# Shaping a minibinder for an Undibacterium effector binding domain

The target is an effector binding domain-containing protein from Undibacterium, possibly just one domain of it. Its site includes a helical stretch around Trp34 and Phe38, another running from Pro96 to Trp107, and strands carrying Tyr52, Glu125 and Tyr127.

Target sequence: MKQQQIAGFYVSGPCVRTTNAAETGPNGRIPGLWGSFFASQPDLSQSMYGVYSHYASDLHGEFNVTAGVKADIDTTPGVHIQSGSYLAFPAQGTMPDAIIQTWQTIWEHFAQQHDYERAYGTDFEEYLGPESGIIYIGIKPRSV

Starting binder: MFEEIYRKIKAELRRFGLDDVEEENVEQMARALLSAKEKGKISSEEAEEFAISIIVAHKFIRQ

Here is the predicted structure of the unmutated complex.
């Protein structure tokens, strides 16, 4: 895990709006979103991104998810990954296990108190290859 | 081909302890992947396994 400054950029791809509660149930939207992304004929020689954005509040509210590839311009559908401070969590190894376990590590990390907290701006997964990913969590100074 | 993809998705979900996913949901995932395969966008067994892995992972990911 490393703290990193990220310059903002665009991701182009399909998008859904959902909640954590909805995704726990039988009709979650995120797996279908990725199905739509793969059906859209992406160039798999590039990194794929899963982007969580437009949070209504925090982990309890609605948010958008975009599955896509890096783009040079704003597109519709698409999303802008905010420039700012992120924690980068490597997800190395066999998928899906590596990415699932890394999200569990992220949850455990933010269950502890730090001098920063989740910003709930943009958070994203980068899939560099079949055994290589990174999850970036946007952070801000903790409110006292 | 559909049945094979369907079984692979179910097997991955079951491996993570989720064996009660609605059949319609699993069918939707399988149909999307089959469509991508038929269009030549998933042209290898490795690419198919990777796509299945990403789709299955997002059943278990929460913000």

None of these binders has been made or tested, so all structures and binding effects are predictions. The binder has 63 residues in three helices and a short tail. Each design mutates the current lead, initially the starting binder, and is compared with it.

## Design 1

With methionine 29 to valine and alanine 57 to glutamate, the binder is predicted to bind much less readily. Val29 still touches the target's Pro31. Ala57, in helix 3, sat against target Pro96 and Ile100, whereas glutamate reaches Ile99 and hydrogen bonds to Tyr127. That puts it near the target's Glu125, and repulsion between the acids may contribute to the loss.

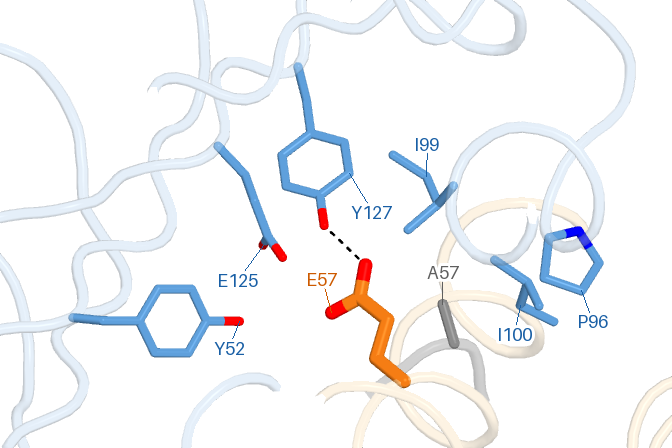
Alanine 57 to glutamate near target Glu125 and Tyr127, with the old side chain gray, the new one orange and target residues blue. These views use one predicted model apiece and draw its polar contacts as dashes; the description keeps to bonds found in a majority of the models.

## Design 2

The variant with alanine 57 to arginine and glutamine 63 to aspartate is predicted to show far weaker binding. The original Gln63 ends the binder's tail among target Tyr52, Tyr55, Phe63 and Trp103, hydrogen bonding to Tyr55 and Arg118. No reliable pose emerges for the variant, so there are no new contacts to explain the result.

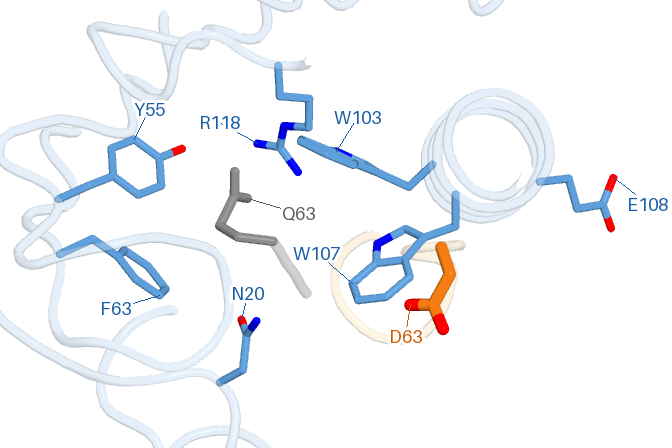
Glutamine 63 to aspartate, overlaid on the earlier pose, with target Tyr55, Trp103 and Arg118.

## Design 3

Combining alanine 36 to leucine with alanine 51 to leucine is likely a setback. Leu36, in helix 2, meets target Gly35 and Ala39, and Leu51 adds Trp34 to the alanine's contact with Phe38. However, the binder's Glu22 and Asn25 let go of target Pro26. The extra bulk may shift how the binder sits. The starting binder remains the lead.

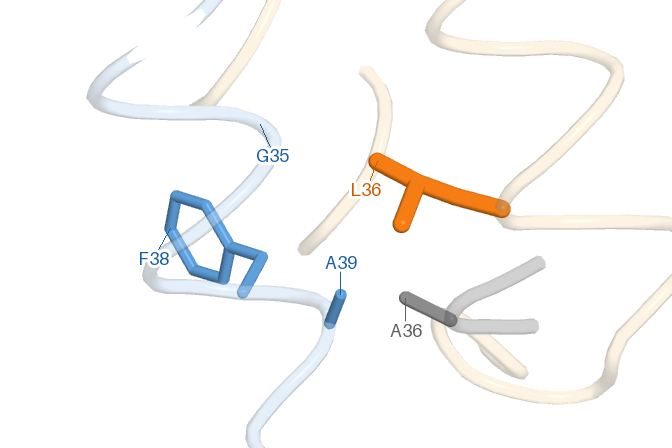
Alanine 36 to leucine beside target Gly35, Phe38 and Ala39.

## Design 4

Upon mutating lysine 39 to asparagine and phenylalanine 50 to tyrosine, the complex is predicted to form more readily. Either residue at binder position 39 only grazes target Ala39. Tyr50, in helix 3, keeps the ring against target Met48, Gly129 and Pro130 and adds a hydrogen bond to the Gly129 backbone. That bond is a plausible source of the gain, though the mutations are not separated. This becomes the current lead.

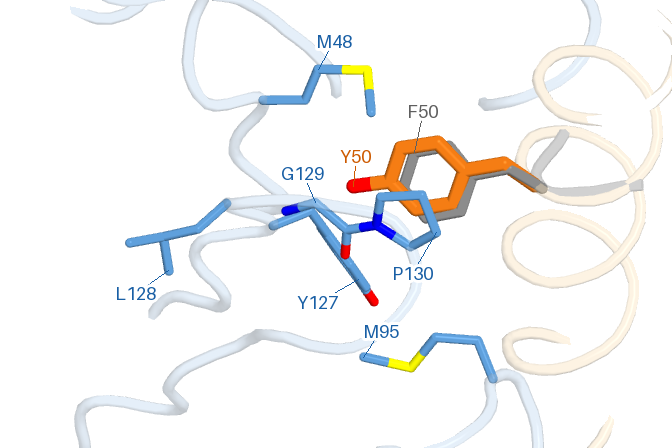
Phenylalanine 50 to tyrosine with target Met48, Gly129 and Pro130.

## Design 5

Given isoleucine 61 to valine and glutamine 63 to histidine, the binder is expected to bind less readily. In the tail, Val61 keeps target Trp103 and trades Ile99 for Ile100. His63 stays in the target's aromatic cluster but loses the hydrogen bonds to Tyr55 and Arg118, perhaps because a rigid ring cannot reach where glutamine's flexible amide does.

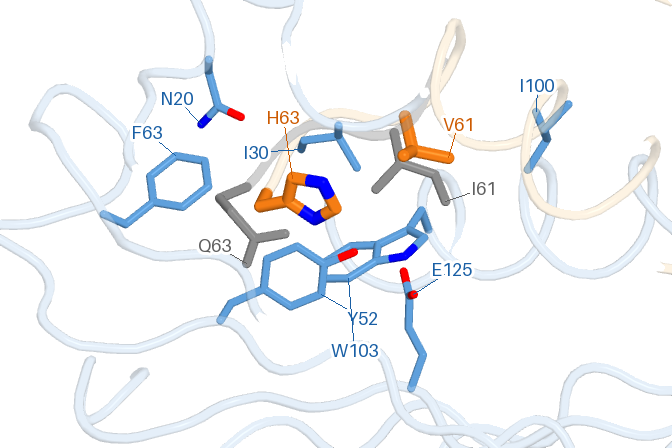
Glutamine 63 to histidine and isoleucine 61 to valine with target Tyr52, Phe63, Ile100 and Trp103.

## Design 6

The variant with glutamine 28 to phenylalanine and isoleucine 61 to valine is expected to show stronger binding. Gln28 had no stable contact, while Phe28 rests on target Gly32, where the lack of a side chain leaves room for a ring. Val61 now lies against target Tyr52 and Trp103. Valine is evidently tolerated, which points to the histidine as the trouble in design 5. Both mutations carry forward.

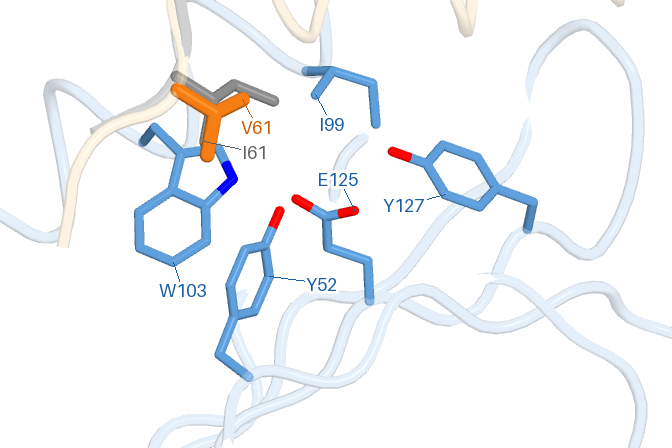
Isoleucine 61 to valine near target Tyr52, Ile99 and Trp103.

## Design 7

Pairing phenylalanine 16 to isoleucine with leucine 33 to tyrosine is likely a major setback. Phe16, in helix 1, covered target Pro96, Asp97 and Ile100, and the smaller isoleucine misses Ile100. Tyr33 loses the leucine's contact with target Phe38, and the binder's Asn25 loses its hydrogen bonds to the Pro26–Asn27 loop. Either mutation could be responsible.

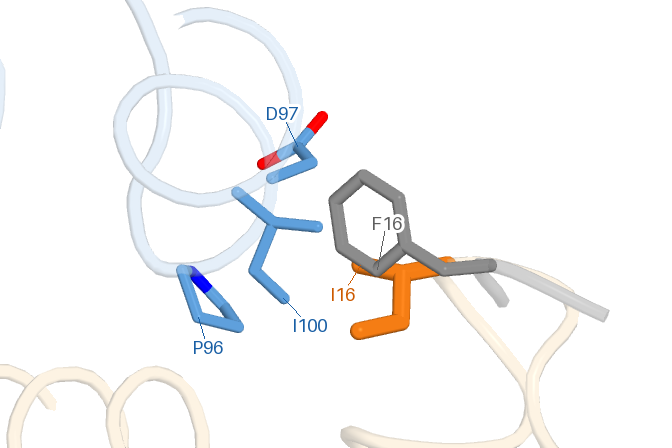
Phenylalanine 16 to isoleucine with target Pro96, Asp97 and Ile100, the old binder overlaid on the new pose.

## Design 8

Upon mutating tyrosine 50 to leucine and valine 56 to leucine, the complex is predicted to form much less readily. Leu56 makes fuller contact with target Pro96 than valine did. Leu50 keeps target Met95 and Pro130 but gives up Met48 and Gly129, hydrogen bond included. Hydrophobicity alone seems a poor substitute for the ring and hydroxyl.

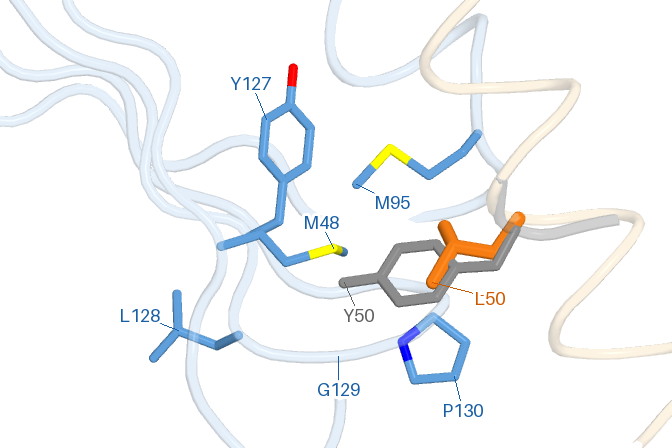
Tyrosine 50 to leucine among target Met48, Met95, Gly129 and Pro130.

## Design 9

With alanine 51 to tryptophan and isoleucine 54 to lysine, the binder is expected to bind far less readily. In the lead, Ala51 touches target Phe38, and Ile54 nestles among Trp34, Phe38 and Tyr127. The variant cannot be placed with confidence. Crowding by tryptophan or burial of a charge are reasonable guesses, but no contacts confirm either.

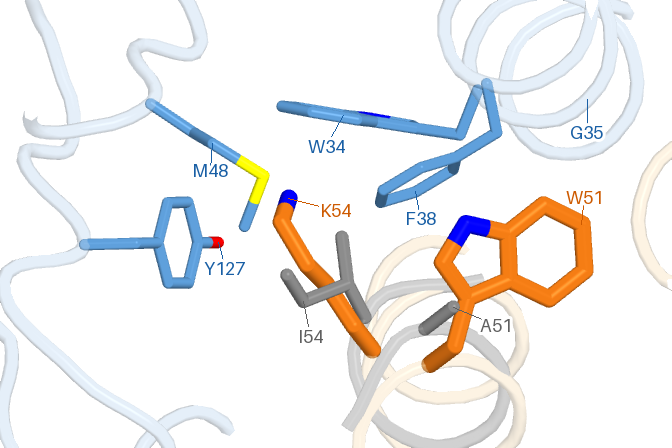
Isoleucine 54 to lysine and alanine 51 to tryptophan with target Trp34, Phe38 and Tyr127.

## Design 10

The variant with phenylalanine 16 to tyrosine and methionine 29 to isoleucine is predicted to show stronger binding. Tyr16 preserves the ring's contacts and hydrogen bonds to target Asp97, while the binder's Arg15 loses its salt bridge to that residue. Ile29 touches target Gly32 as well as Pro31. Either addition may help, and this is the new lead.

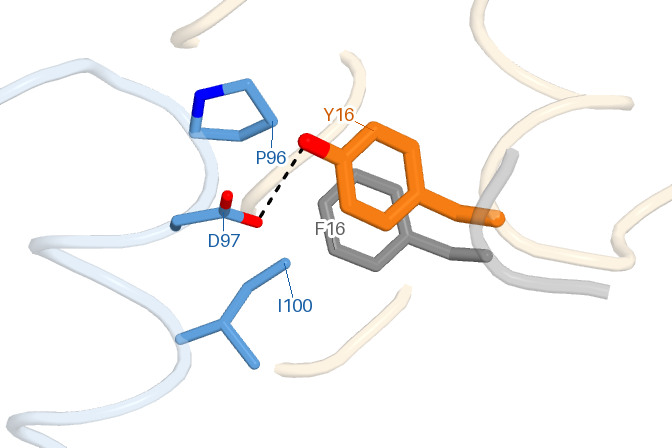
Phenylalanine 16 to tyrosine against target Pro96, Asp97 and Ile100.

## Design 11

Serine 53 to tryptophan together with glutamine 63 to valine is likely a large setback. Trp53 touches target Met95 and Pro96 as serine did, but without the hydrogen bond to the Met95 backbone. Val63 keeps the aromatic neighbors yet loses the bonds to target Tyr55 and Arg118. Packing apparently does not make up for the missing polar contacts.

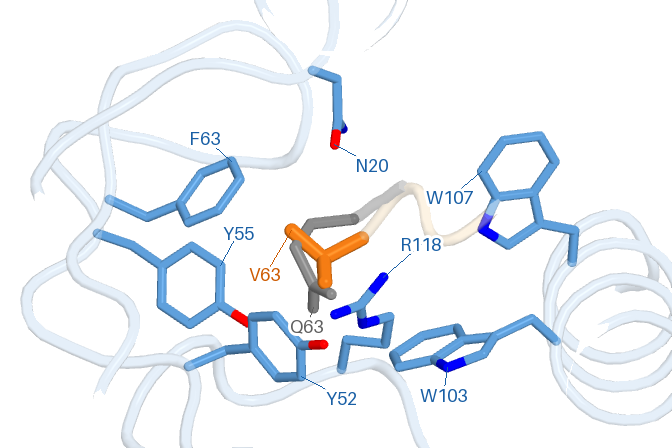
Glutamine 63 to valine with target Tyr55, Phe63, Trp103 and Arg118.

## Design 12

Upon mutating alanine 36 to leucine and alanine 51 to leucine, the complex is predicted to form more readily. Leu36, whose alanine barely reached target Phe38, now lies against Phe38 and Gln41, and Leu51 spans Phe38 and Met48. The binder's Asn39 also gains a hydrogen bond to Gln41, though Ser53 loses its bond to Met95.

The same pair fared worse in design 3, where the leucines found partly different partners. The mutations adopted since then may let the helices accommodate them. This becomes the current lead.

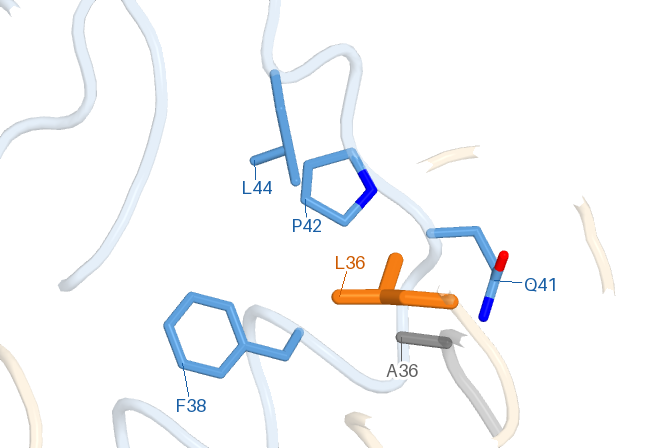
Alanine 36 to leucine beside target Phe38 and Gln41.

## Design 13

Carrying leucine 13 to phenylalanine and glutamine 63 to histidine, the binder is predicted to bind less readily. Neither residue at binder position 13 makes lasting target contact. His63 keeps the tail's backbone hydrogen bonds to target Asn20 and Arg118 but loses the side-chain bonds to Tyr55 and Arg118, echoing design 5.

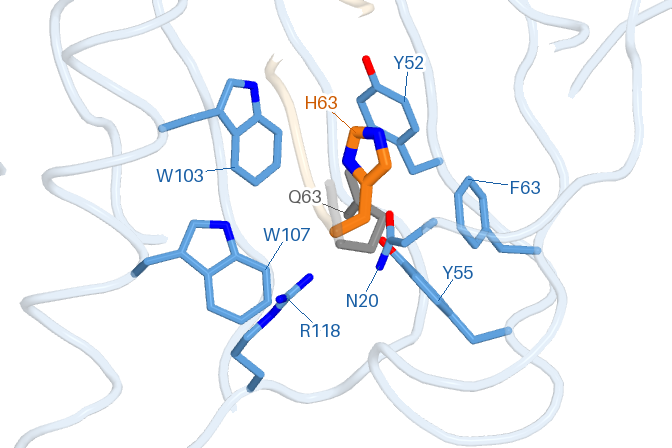
Glutamine 63 to histidine near target Asn20, Tyr55 and Arg118.

## Design 14

The variant with isoleucine 42 to valine and leucine 51 to alanine is expected to show much weaker binding. Binder position 42, in a loop, only brushes target Leu44 either way. Ala51 keeps target Phe38 but falls short of Met48, while the binder's Ile54 and Ile55 lose Met48 and Trp34 respectively. Leu51 seems to support this hydrophobic patch, although the valine could also matter.

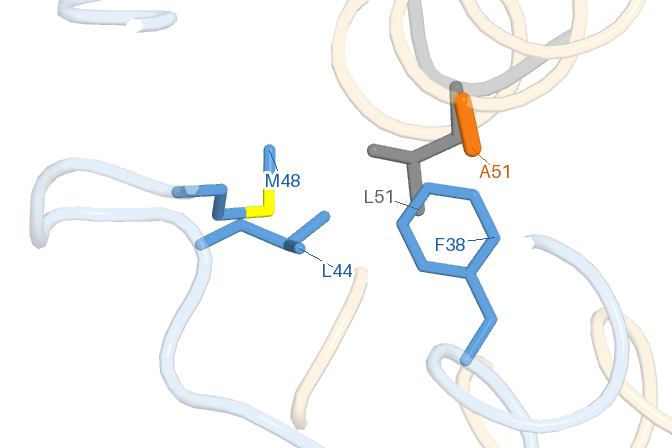
Leucine 51 to alanine with target Phe38, Leu44 and Met48.

## Design 15

Tyrosine 50 to aspartate plus phenylalanine 60 to leucine is likely a severe setback. Leu60 still touches target Ile100. Asp50 hardly reaches the surface that tyrosine covered, loses the Gly129 hydrogen bond and brings a negative charge near target Glu131. As in design 8, removing the ring looks costly.

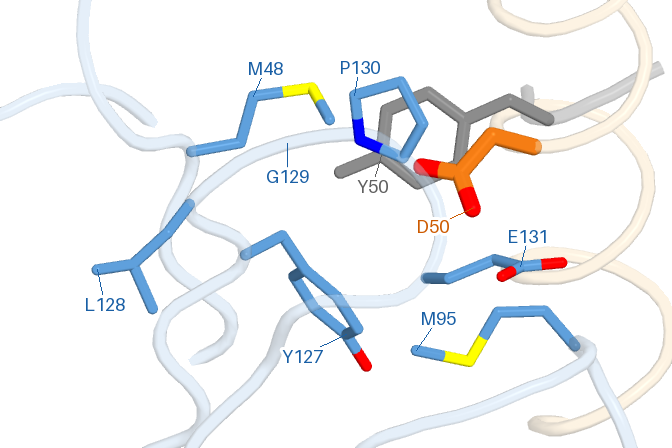
Tyrosine 50 to aspartate near target Gly129, Pro130 and Glu131.

## Design 16

Upon mutating serine 53 to alanine and glutamine 63 to tyrosine, the complex is expected to form less readily. Ala53 keeps the serine's contacts with target Met95 and Pro96. Tyr63 reaches target Ile30 and hydrogen bonds to Tyr52, but abandons Tyr55 and Arg118. The new partners do not appear to compensate.

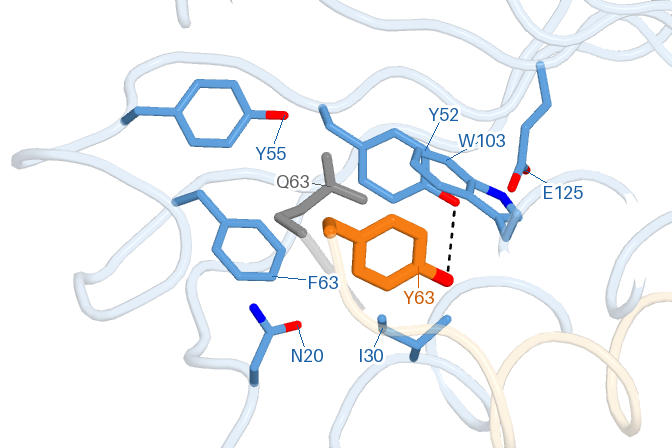
Glutamine 63 to tyrosine with target Ile30, Tyr52, Tyr55 and Phe63.

## Design 17

With alanine 57 to lysine and arginine 62 to glutamine, the binder is predicted to bind much less readily. Lys57 leaves target Pro96 but gains a salt bridge to Glu125 and a hydrogen bond to Tyr127. Gln62 keeps target Asn20 and Trp107 but loses arginine's hydrogen bonds to Thr24 and the Glu23 backbone.

That loss may outweigh the salt bridge. Still, every design with a long, charged residue at binder position 57 fares badly, whichever the sign, so size may matter there too.

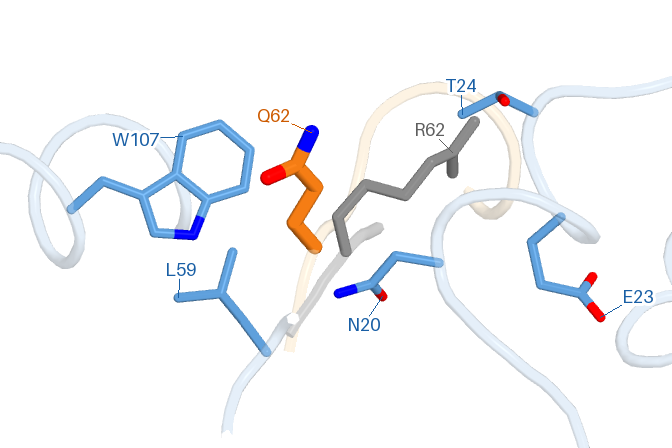
Arginine 62 to glutamine with target Asn20, Glu23, Thr24 and Trp107.

## The best design and what the target wants

Design 12 is the best overall, with a confidently modelled interface and far better predicted binding than the start. It carries Tyr16, Phe28, Ile29, Leu36, Asn39, Tyr50, Leu51 and Val61.

Final binder: MFEEIYRKIKAELRRYGLDDVEEENVEFIARALLSLKENGKISSEEAEEYLISIIVAHKFVRQ

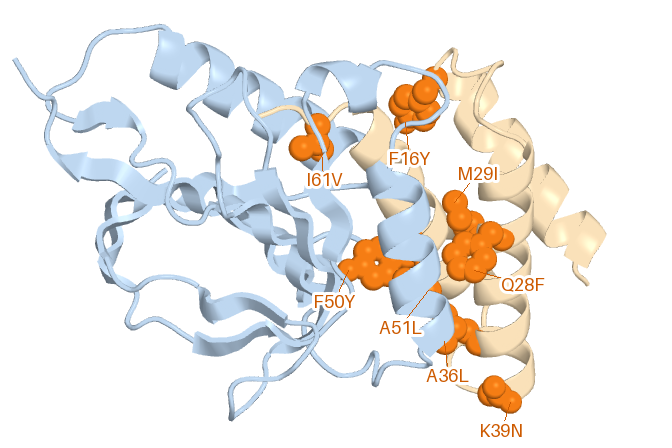
The final complex, with the target pale blue, the binder pale orange and side chains that differ from the start as orange spheres.

Since the mutations come in pairs, single-position preferences are inferences. The predictions favor a hydrophobic center, with binder Leu33, Leu36, Leu51, Ile54 and Ile55 covering target Trp34, Phe38 and Met48. The leucines at 36 and 51 help only in the later background. Nearby, Phe28 and Ile29 lie along the target's Pro31–Ser36 stretch.

At the edges, they favor tyrosines at binder positions 16 and 50, where rings pack and hydroxyls can reach target Asp97 and the Gly129 backbone. His58, never mutated, hydrogen bonds to target Trp34, Tyr52, Glu125 and Tyr127. In the tail, they favor Arg62 for target Glu23 and Thr24, and Gln63 for Tyr55 and Arg118.

The predictions argue against losing either ring at binder positions 16 and 50, placing charge at 54, enlarging Ser53 or Ala57, and replacing Gln63 with a side chain that fills its pocket but misses its hydrogen bonds.